User: One lysine stands out on this target, an aldo/keto reductase from Methanobacteriaceae: it sits on a helix beside an aspartate, close to loops lined with greasy side chains. I want to know what a nanobody needs there. The sequences, numbered sequentially along each chain, are these.
Target: MKKLGFGLMRLPLFDEGDYSSVNQDLVNQMVDLFMDNGFNYFDTGYVYLGGNSEKSFRKAVVERYSRDSYVIADKLPLFDFEDVGQMQVIFDKQLERCGVDYFDYYLLHNVSTMNSANFIKLIPLNLLGI
Starting nanobody: EVQLVESGGGTVQPGGSLRLSCEVSGTGFSIYDVGWDRQAPGKQRELVATILAGINIIYADSVKGRFAISRDKDKNTVYLEMNNLKPEDTAVYYCDVEGSRRGSRKLEDSWGQGTQVTVSS

Predicted complex (target, then binder):
């Protein structure tokens, strides 16, 4: 794995006050430059750009490059649920937004506010990106 | 079926305040994301405020410090408090929800008909 990643937390916007105004053509050019230089690691998040970061990743990478050419890391957002089944719904939404069947890595750093025993029982092992 | 009713729009002078309400009906529906969008005449629809995953609040820069989104889970209602209103806030405001029915992993969107906010001197 190359040591440089492409983080999608901050993307070019046509209107800096409007998170839906992602300049997708410029994002695509940035991704092409990144991939042309031999890098392949991407990082996104549920709340990034109000959900448009994950959607932009789909358009720039998933729709344009083969699945085996890139590595995608996503993360469980900070959330206000006690039902661990709702985390599964969030995860399914992230797969749909990103347009992938799986993430290579999935970060769980916000899980410390929950009963971790129940959390571990309800998250399939493939969600952990092993 | 999930149904939304927006209310609280109206005409105010610059510097005025309004409180928009969005009542979400359709029992057995778990709401994950809620928010408000707006569309001014001749402009594209834009995000105003949203609550993602029940807790993550995001505002458009143009409304930060003036607008506050909240929800009342007991009443299944989403609010947008709008203060220090400006002529550029004139738009139709839409409540937007995304969630799933009890026992389903399929996400469903629903949005209302919109409520007009007009800010004029």
């Amino acid at each position: 794995m190359k040591k440089l990643g492409f983080g999608l937390m901050r993307l070019p916007l046509f209107d800096e006050g409007d998170y839906s105004s992602v300049n997708q053509d410029l994002v695509n050019q940035m991704v092409d430059l990144f991939m042309d230089n031999g890098f392949n690691y991407f990082d996104t998040g549920y709340v990034y750009l109000g959900g448009n970061s994950e959607k932009s990743f789909r358009k720039a990478v998933v729709e344009r490059y083969s699945r085996d050419s890139y590595v995608i890391a996503d993360k469980l957002p900070l959330f206000d649920f006690e039902d661990v089944g709702q985390m599964q719904v969030i995860f399914d939404k992230q797969l749909e937004r990103c347009g992938v069947d799986y993430f290579d890595y999935y970060l769980l750093h916000n899980v410390s506010t929950m009963n971790s025993a129940n959390f571990i029982k309800l998250i399939p092992l493939n969600l952990l990106g092993i | 079926e999930v149904q939304l009713v927006e209310s609280g729009g109206g005409t105010v002078q610059p510097g005025g305040s309004l409180r928009l309400s969005c009542e979400v009906s359709g029992t057995g529906f778990s709401i994950y994301d809620v928010g408000w969008d707006r569309q001014a005449p001749g402009k594209q629809r834009e995000l105003v405020a949203t609550i993602l995953a029940g807790i993550n609040i995001i505002y458009a820069d143009s409304v930060k410090g003036r607008f506050a989104i909240s929800r009342d889970k007991d009443k299944n209602t989403v609010y947008l408090e709008m203060n220090n209103l400006k002529p550029e806030d004139t738009a139709v405001y839409y409540c937007d929800v995304e969630g799933s029915r009890r026992g389903s992993r399929k996400l469903e969107d629903s949005w209302g008909q919109g409520t007009q906010v007009t800010v004029s001197s």
How does the starting design meet that site?

Reply: Structures and outcomes alike are computed, read from a model's view of the interface, and nothing here is measured. In the model, the lysine is the target's K93, and the binder's D33 and E98 both form salt bridges with it. The binder's R105 pairs with the target's D92. Y32 in CDR1 packs on F81, Q86 and V89, while CDR2 lies over the loops: I55 on L78, F79 and D80, N56 on V47, and I58 on Y19. This design is the first baseline.

User: Take the first candidate, L107->I in CDR3. Is it likely to strengthen binding?

Reply: Yes, it is predicted to, so I107 joins the baseline. L107 packs on the target's V89 and K93, and I107 does the same. The two side chains are alike in size and greasiness, so the gain may come from elsewhere: S30's backbone now hydrogen-bonds to Q86, and the binder's R71 forms a salt bridge with E82.

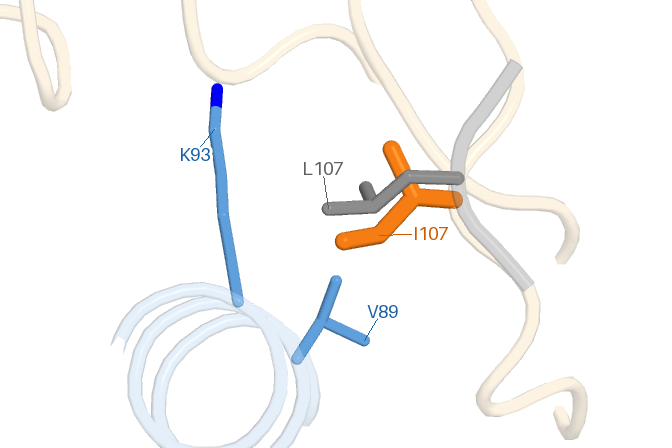
L107->I beside target residues V89 and K93, with the old side chain in gray, the new one in orange and the target in blue. Dashes in these pictures mark polar contacts in a single prediction; the text counts only contacts that most of the models share.

User: Now I55->W and N56->W together, neighbours in CDR2. How well does this binder bind?

Reply: Probably much less well than the baseline, by prediction, so neither is kept. I55 packs on L78 and F79. N56 packs on V47, and its side chain hydrogen-bonds to the backbone of L78. The model finds no reliable placement for the variant, so the new contacts can't be read. Two bulky rings side by side may be too much for this version of the loop.

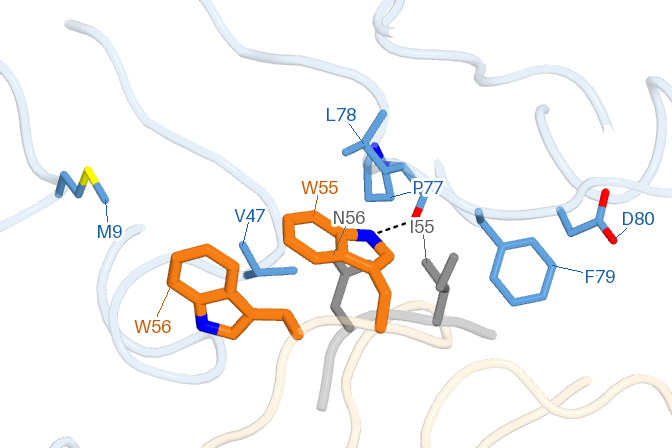
I55->W and N56->W near target residues M9, V47, P77, L78, F79 and D80.

User: What happens to binding when the binder carries S30->E, A53->V, G54->A and N56->D?

Reply: Binding is predicted to deteriorate badly, and the baseline stands. S30 gives a backbone hydrogen bond to Q86, A53 packs on P77, F79 and F81 and pairs backbone to backbone with D80, and N56 holds V47 and L78. G54 only grazes D80. The variant's pose is too uncertain to interpret. E30 and D56 add negative charge, which may not suit this surface, but four substitutions together can't be told apart.

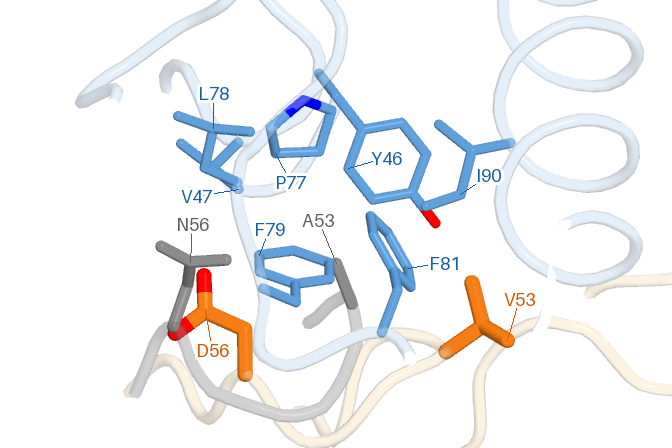
A53->V and N56->D near target residues Y46, V47, P77, L78, F79, F81 and I90.

User: Is N56->W on its own a favourable change?

Reply: No, it is predicted to be strongly unfavourable. Here one substitution carries the whole loss. N56 is small and polar, and its side chain reaches the backbone of L78 while touching V47. A large, mostly greasy ring probably gives up that hydrogen bond, though the model offers no dependable pose to confirm it. The baseline keeps N56.

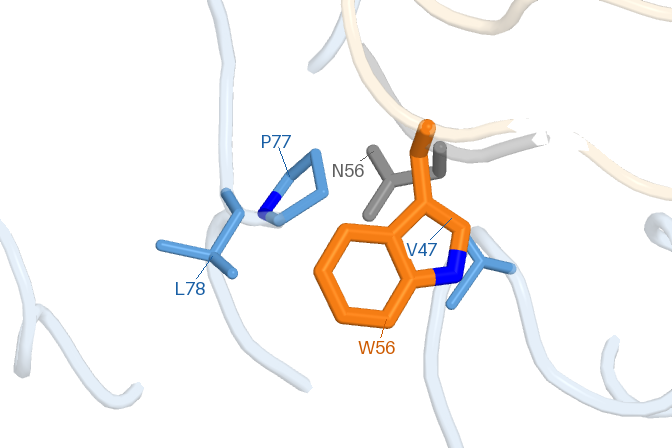
N56->W laid onto the earlier design's pose, near target residues V47, P77 and L78.

User: What is the net effect of I55->W, E98->Y, G99->F and I107->L?

Reply: A net gain in predicted binding, and all four move into the baseline. W55 packs on L78 and its side chain hydrogen-bonds to that residue's backbone, which I55 could not do. Y98 gives up the salt bridge with K93, and F99, like G99, has no steady target contact. L107 still packs on V89 and K93. The whole pose shifts: D33 also loses its salt bridge with K93, while Y32 now reaches F79 and R105 packs on D92. The new hydrogen bond may help, but no single substitution can take the credit.

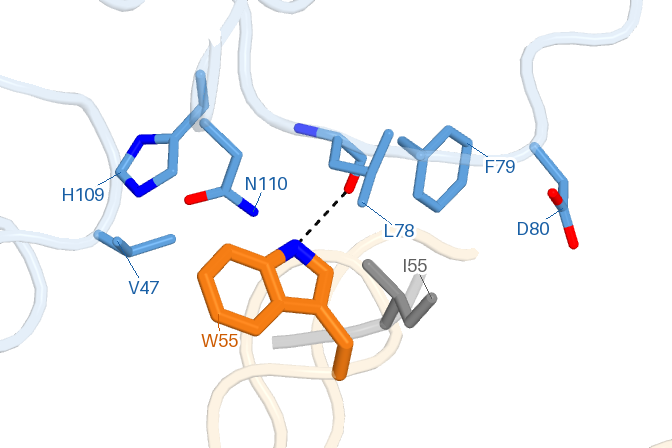
I55->W near target residues V47, L78, F79, D80, H109 and N110.

User: Next, Y32->S in CDR1. Is it likely to strengthen binding?

Reply: No, it is predicted to weaken it greatly, so Y32 stays. In the current baseline Y32 packs on F79, Q86, V89 and I90, bridging loop and helix. Serine is far smaller and has no ring, so it probably can't cover that patch. The model has no trustworthy pose for the variant, but the loss belongs to this one substitution.

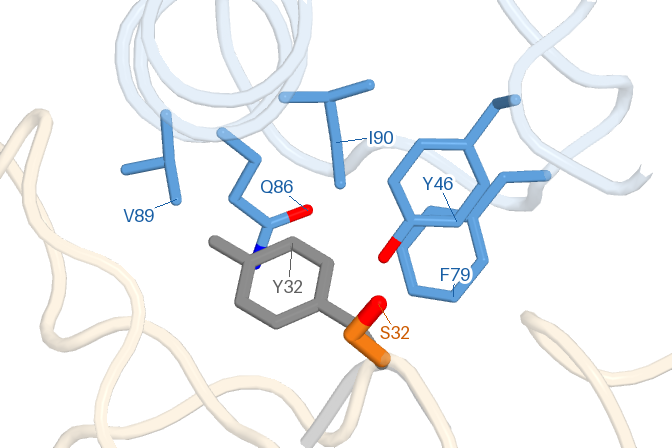
Y32->S laid onto the earlier design's pose, near target residues Y46, F79, Q86, V89 and I90.

User: With N56->W and I58->N, how well does the binder bind?

Reply: Better than before, by prediction, and both are carried forward. N56 now touches only V47, whereas W56 packs on Y19, V47 and G50. N58 keeps I58's contact with Y19. The same tryptophan lost heavily in the earlier setting, where N56 still bonded to L78. Now W55 makes that bond, so W56 may cost less and add broad contact. The share owed to N58 is unknown.

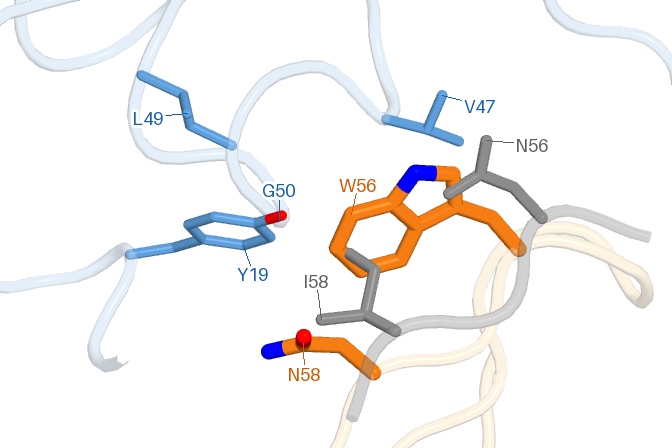
N56->W and I58->N near target residues Y19, V47, L49 and G50.

User: What happens to binding with S30->F, V34->A, W55->V and W56->F?

Reply: Binding is predicted to deteriorate sharply, and the baseline holds. F30 gains ground, packing on F79, D80, E82 and Q86 where S30 had only Q86. But V55 drops V47 and L78, along with the hydrogen bond, and touches V111 instead, while F56 keeps only V47. V34 has no steady target contact before or after. The smaller side chains in CDR2 probably cost more than F30 brings, though the set can't be separated.

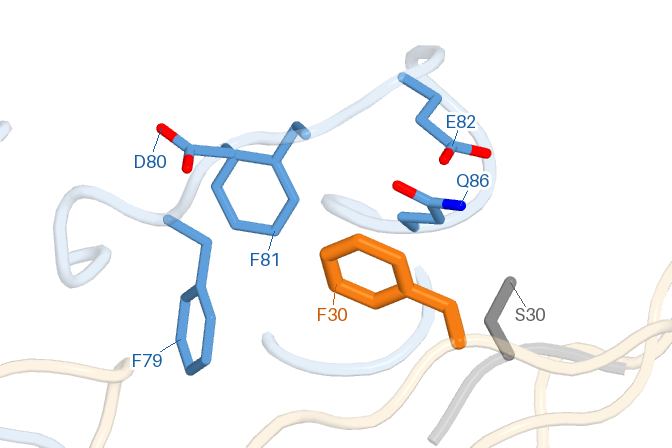
S30->F near target residues F79, D80, F81, E82 and Q86.

User: Is W55->F alone a favourable change?

Reply: No, it is predicted to be strongly unfavourable, so W55 remains. F55 still packs on V47 and L78, just as W55 does. What disappears is the side-chain hydrogen bond to the backbone of L78. Phenylalanine has no polar group to make one, which is a likely reason for the loss.

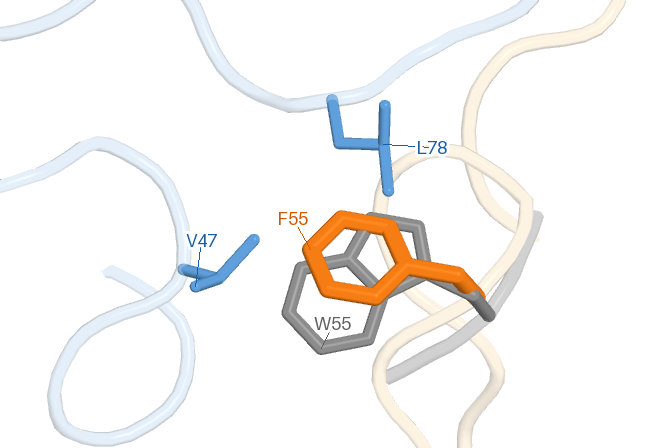
W55->F near target residues V47 and L78.

User: What is the net effect of Y32->G, L52->F, A53->T and G54->Y?

Reply: A large net loss in predicted binding, with nothing kept. Y32 covers F79, Q86, V89 and I90, L52 packs on V47 and G50, A53 sits on P77, and G54 just brushes F79. Glycine has no side chain to replace the tyrosine's ring, which may account for much of the damage. The other three could contribute, and the model can't place the variant well enough to say.

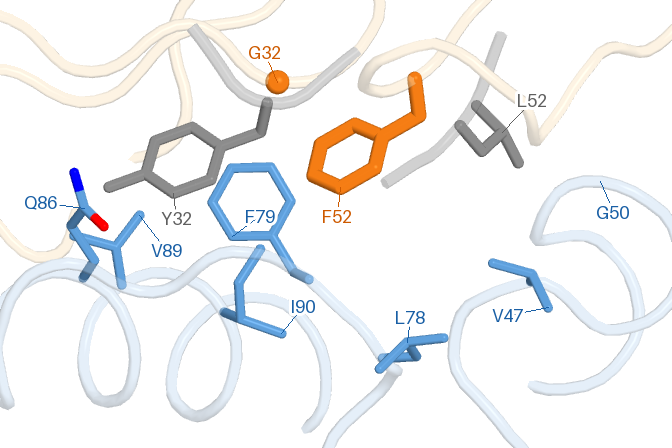
Y32->G and L52->F laid onto the earlier design's pose, near target residues V47, G50, L78, F79, Q86, V89 and I90.

User: Are Y32->Q, L52->V, G54->L and S100->G likely to strengthen binding?

Reply: No, they are predicted to weaken it greatly, and the baseline is unchanged. Glutamine is polar and lacks a ring, so it is probably a poor cover for Y32's patch. L52->V also trims a greasy side chain that rests on V47 and G50, and S100->G removes one that packs on V89. Their shares stay unknown, as the modelled pose is unreliable.

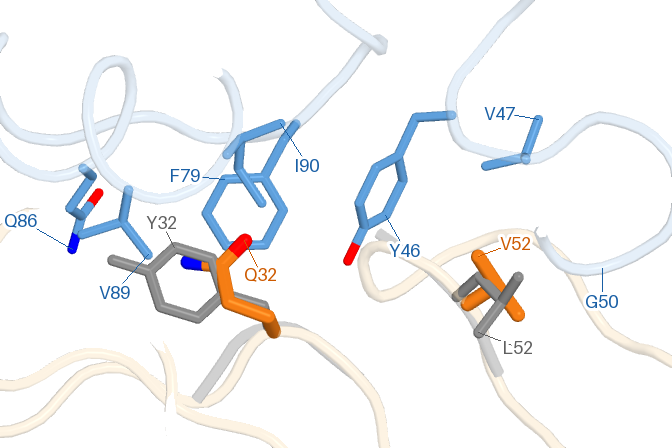
Y32->Q and L52->V laid onto the earlier design's pose, near target residues Y46, V47, G50, F79, Q86, V89 and I90.

User: With Y32->T and S100->V, how well does the binder bind?

Reply: Much less well than before, by prediction, so both are dropped. Y32 and S100 both pack on V89, and Y32 also covers F79, Q86 and I90. Threonine is small and ringless, so it probably leaves much of that surface bare. Whether V100 helps or hurts can't be judged from this pair, for which no firm pose emerges.

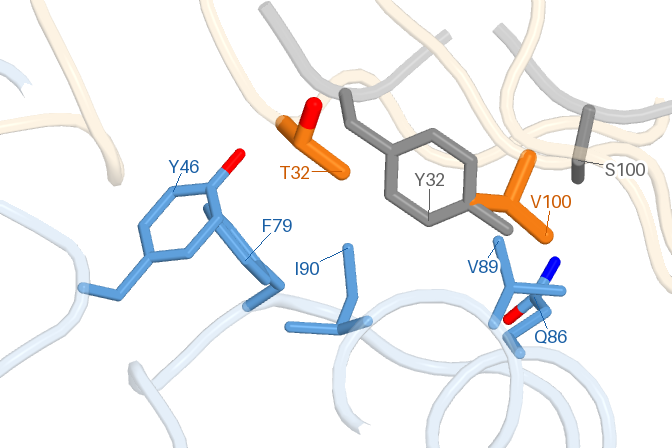
Y32->T and S100->V near target residues Y46, F79, Q86, V89 and I90.

User: What happens to binding with D33->K, L52->F, A53->W and S100->R?

Reply: Binding is predicted to deteriorate severely, and the baseline stays. D33 hydrogen-bonds to the target's Y46 and packs on it. Lysine reverses the charge there, with the target's own K93 in the same site, so repulsion is one plausible cause. Y32 is untouched this time, so the loss lies somewhere among these four, but the uncertain pose doesn't show where.

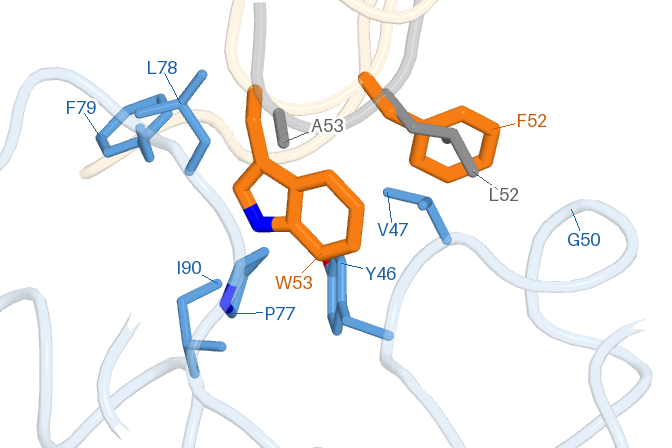
A53->W and L52->F laid onto the earlier design's pose, near target residues Y46, V47, G50, P77, L78, F79 and I90.

User: Are Y32->R, S104->M, R105->Y and K106->F favourable together?

Reply: No, they are predicted to be strongly unfavourable. R105 packs on Q88 and D92 and forms a salt bridge with D92. Tyrosine carries no positive charge, so that bridge should be lost. R32 also puts a charge where an aromatic ring covered a largely greasy patch. S104 and K106 only skim V89. Which change matters most is open, and the model gives no usable pose.

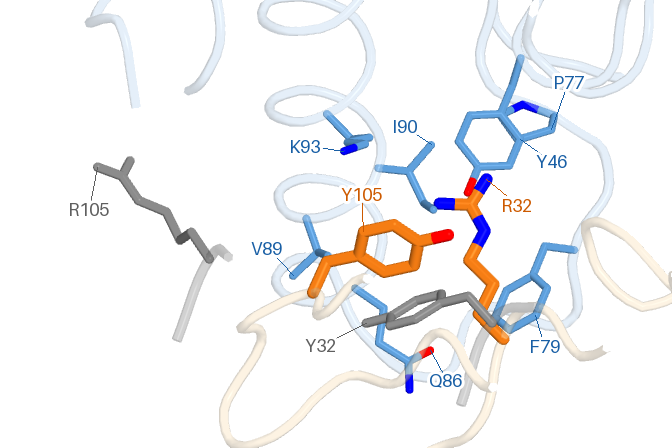
R105->Y and Y32->R laid onto the earlier design's pose, near target residues Y46, P77, F79, Q86, V89, I90 and K93.

User: What is the net effect of I31->Y and A53->M?

Reply: A net loss in predicted binding, plain but not drastic, so the baseline is kept. Y31 makes the same slight contact with F79 as I31. M53 touches more than A53 does, adding Y46, F79 and I90 to P77. The contacts don't explain the loss; they show only that more contact need not mean a better prediction.

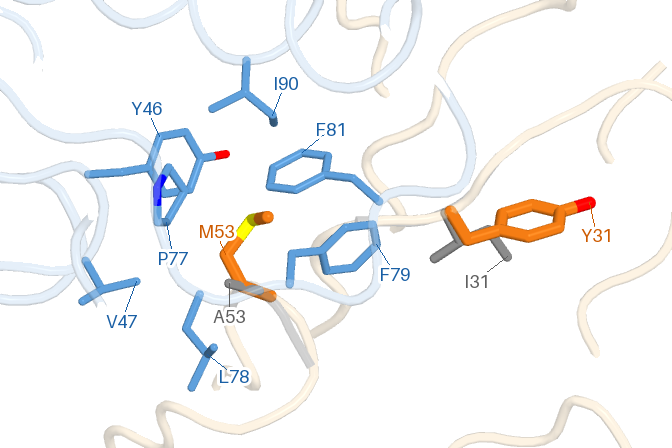
A53->M and I31->Y near target residues Y46, V47, P77, L78, F79, F81 and I90.

User: Are Y32->F, G54->L, N58->F and S104->P likely to strengthen binding?

Reply: No, they are predicted to weaken it greatly, and none is adopted. F32 keeps an aromatic ring and loses only the hydroxyl, so Y32's size alone can't explain this result. N58->F swaps a polar side chain on Y19 for a greasy one, and proline at 104 may stiffen CDR3. With no clear pose, the cause remains unassigned.

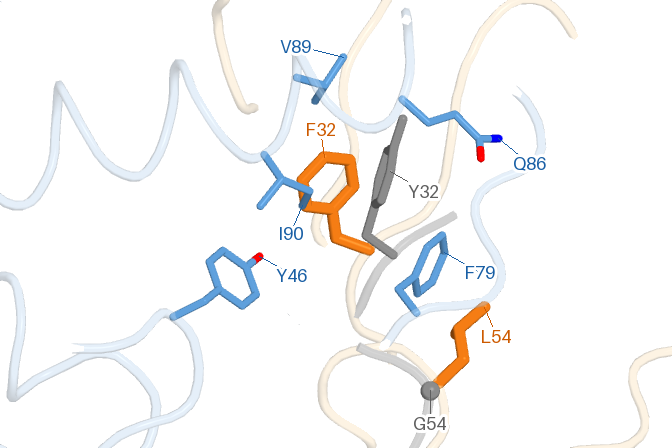
Y32->F and G54->L laid onto the earlier design's pose, near target residues Y46, F79, Q86, V89 and I90.

User: With Y32->I and W55->I, how well does the binder bind?

Reply: Much less well than before, by prediction, and both tryptophan and tyrosine stay. Isoleucine is greasy but has no ring and no polar group. At 55 it can't make the side-chain hydrogen bond to L78's backbone, and at 32 it offers less surface to F79, Q86, V89 and I90. Either could be to blame, and the model settles on no pose.

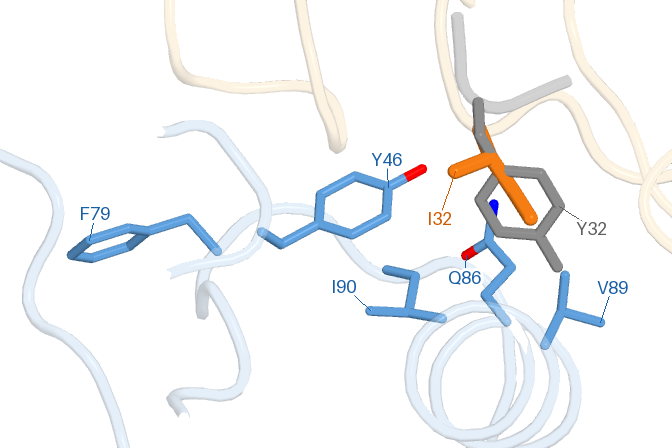
Y32->I near target residues Y46, F79, Q86, V89 and I90.

User: What happens to binding with Y32->L, L52->V, N58->Q and L107->Y?

Reply: Binding is predicted to deteriorate greatly, so the baseline stands. Leucine is greasy but not aromatic, probably a weak stand-in for Y32. L107->Y also replaces a compact greasy side chain on V89 and K93 with a larger, more polar one. L52 and N58 change too, on V47, G50 and Y19, so the blame is shared and the pose is unclear.

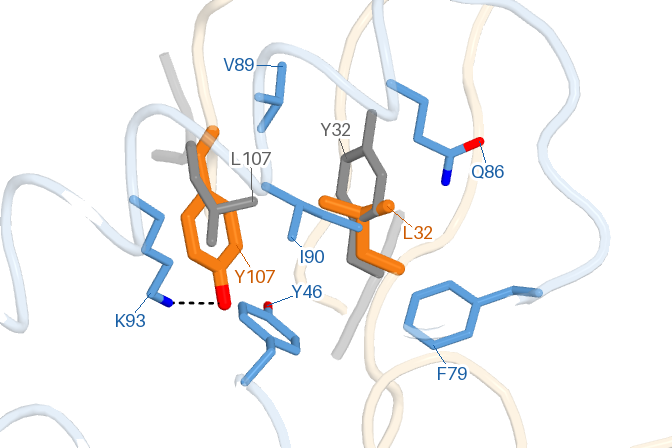
Y32->L and L107->Y near target residues Y46, F79, Q86, V89, I90 and K93.

User: Which design is the overall best, and how does it differ from the start?

Reply: It is the baseline set by N56->W and I58->N. Against the start it carries W55, W56, N58, Y98 and F99, with leucine back at 107. It is predicted to bind far better than the start, through an interface modelled with moderate confidence.
Final nanobody: EVQLVESGGGTVQPGGSLRLSCEVSGTGFSIYDVGWDRQAPGKQRELVATILAGWWINYADSVKGRFAISRDKDKNTVYLEMNNLKPEDTAVYYCDVYFSRRGSRKLEDSWGQGTQVTVSS

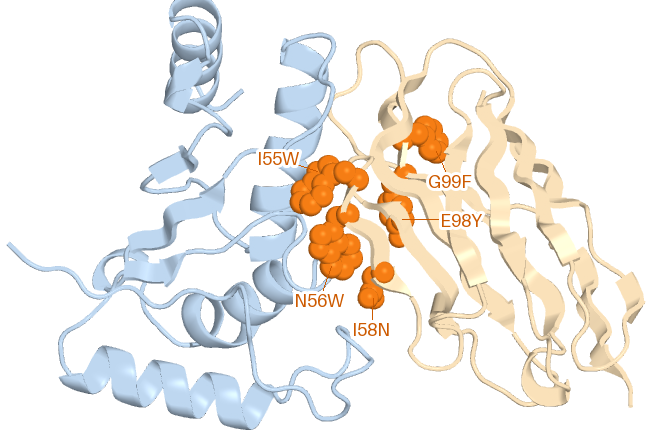
The whole final complex, with the target in pale blue, the binder in pale orange and the side chains that differ from the start as orange spheres.

User: So what does this target want from a binder?

Reply: The predictions favor a tyrosine at 32, over F79, Q86, V89 and I90. Serine alone there loses heavily, and every other replacement tried sits in a losing set, phenylalanine included, though that one was never tested alone.

In CDR2, they favor tryptophan at 55, which pairs greasy contact with V47 and L78 with a hydrogen bond to L78's backbone. Phenylalanine keeps the contact and still loses. Tryptophan at 56 is favored only in the right setting: it failed beside I55, and also beside W55 in the starting framework, but succeeded once W55, the CDR3 changes and N58 were all present. A small polar residue at 58 suits Y19 in that setting.

Elsewhere the evidence is softer, because the changes came in groups. It leans towards keeping D33 on Y46, L52 on V47 and G50, a small A53 by P77, S100 on V89, and R105 paired with D92. At 107, leucine or isoleucine serves against V89 and K93. The salt bridges to K93 look dispensable, since the best design has none.

What to avoid, on these predictions, is shrinking or charging position 32, removing the hydrogen-bonding ring at 55, and judging a substitution by its contact count or apart from its neighbours.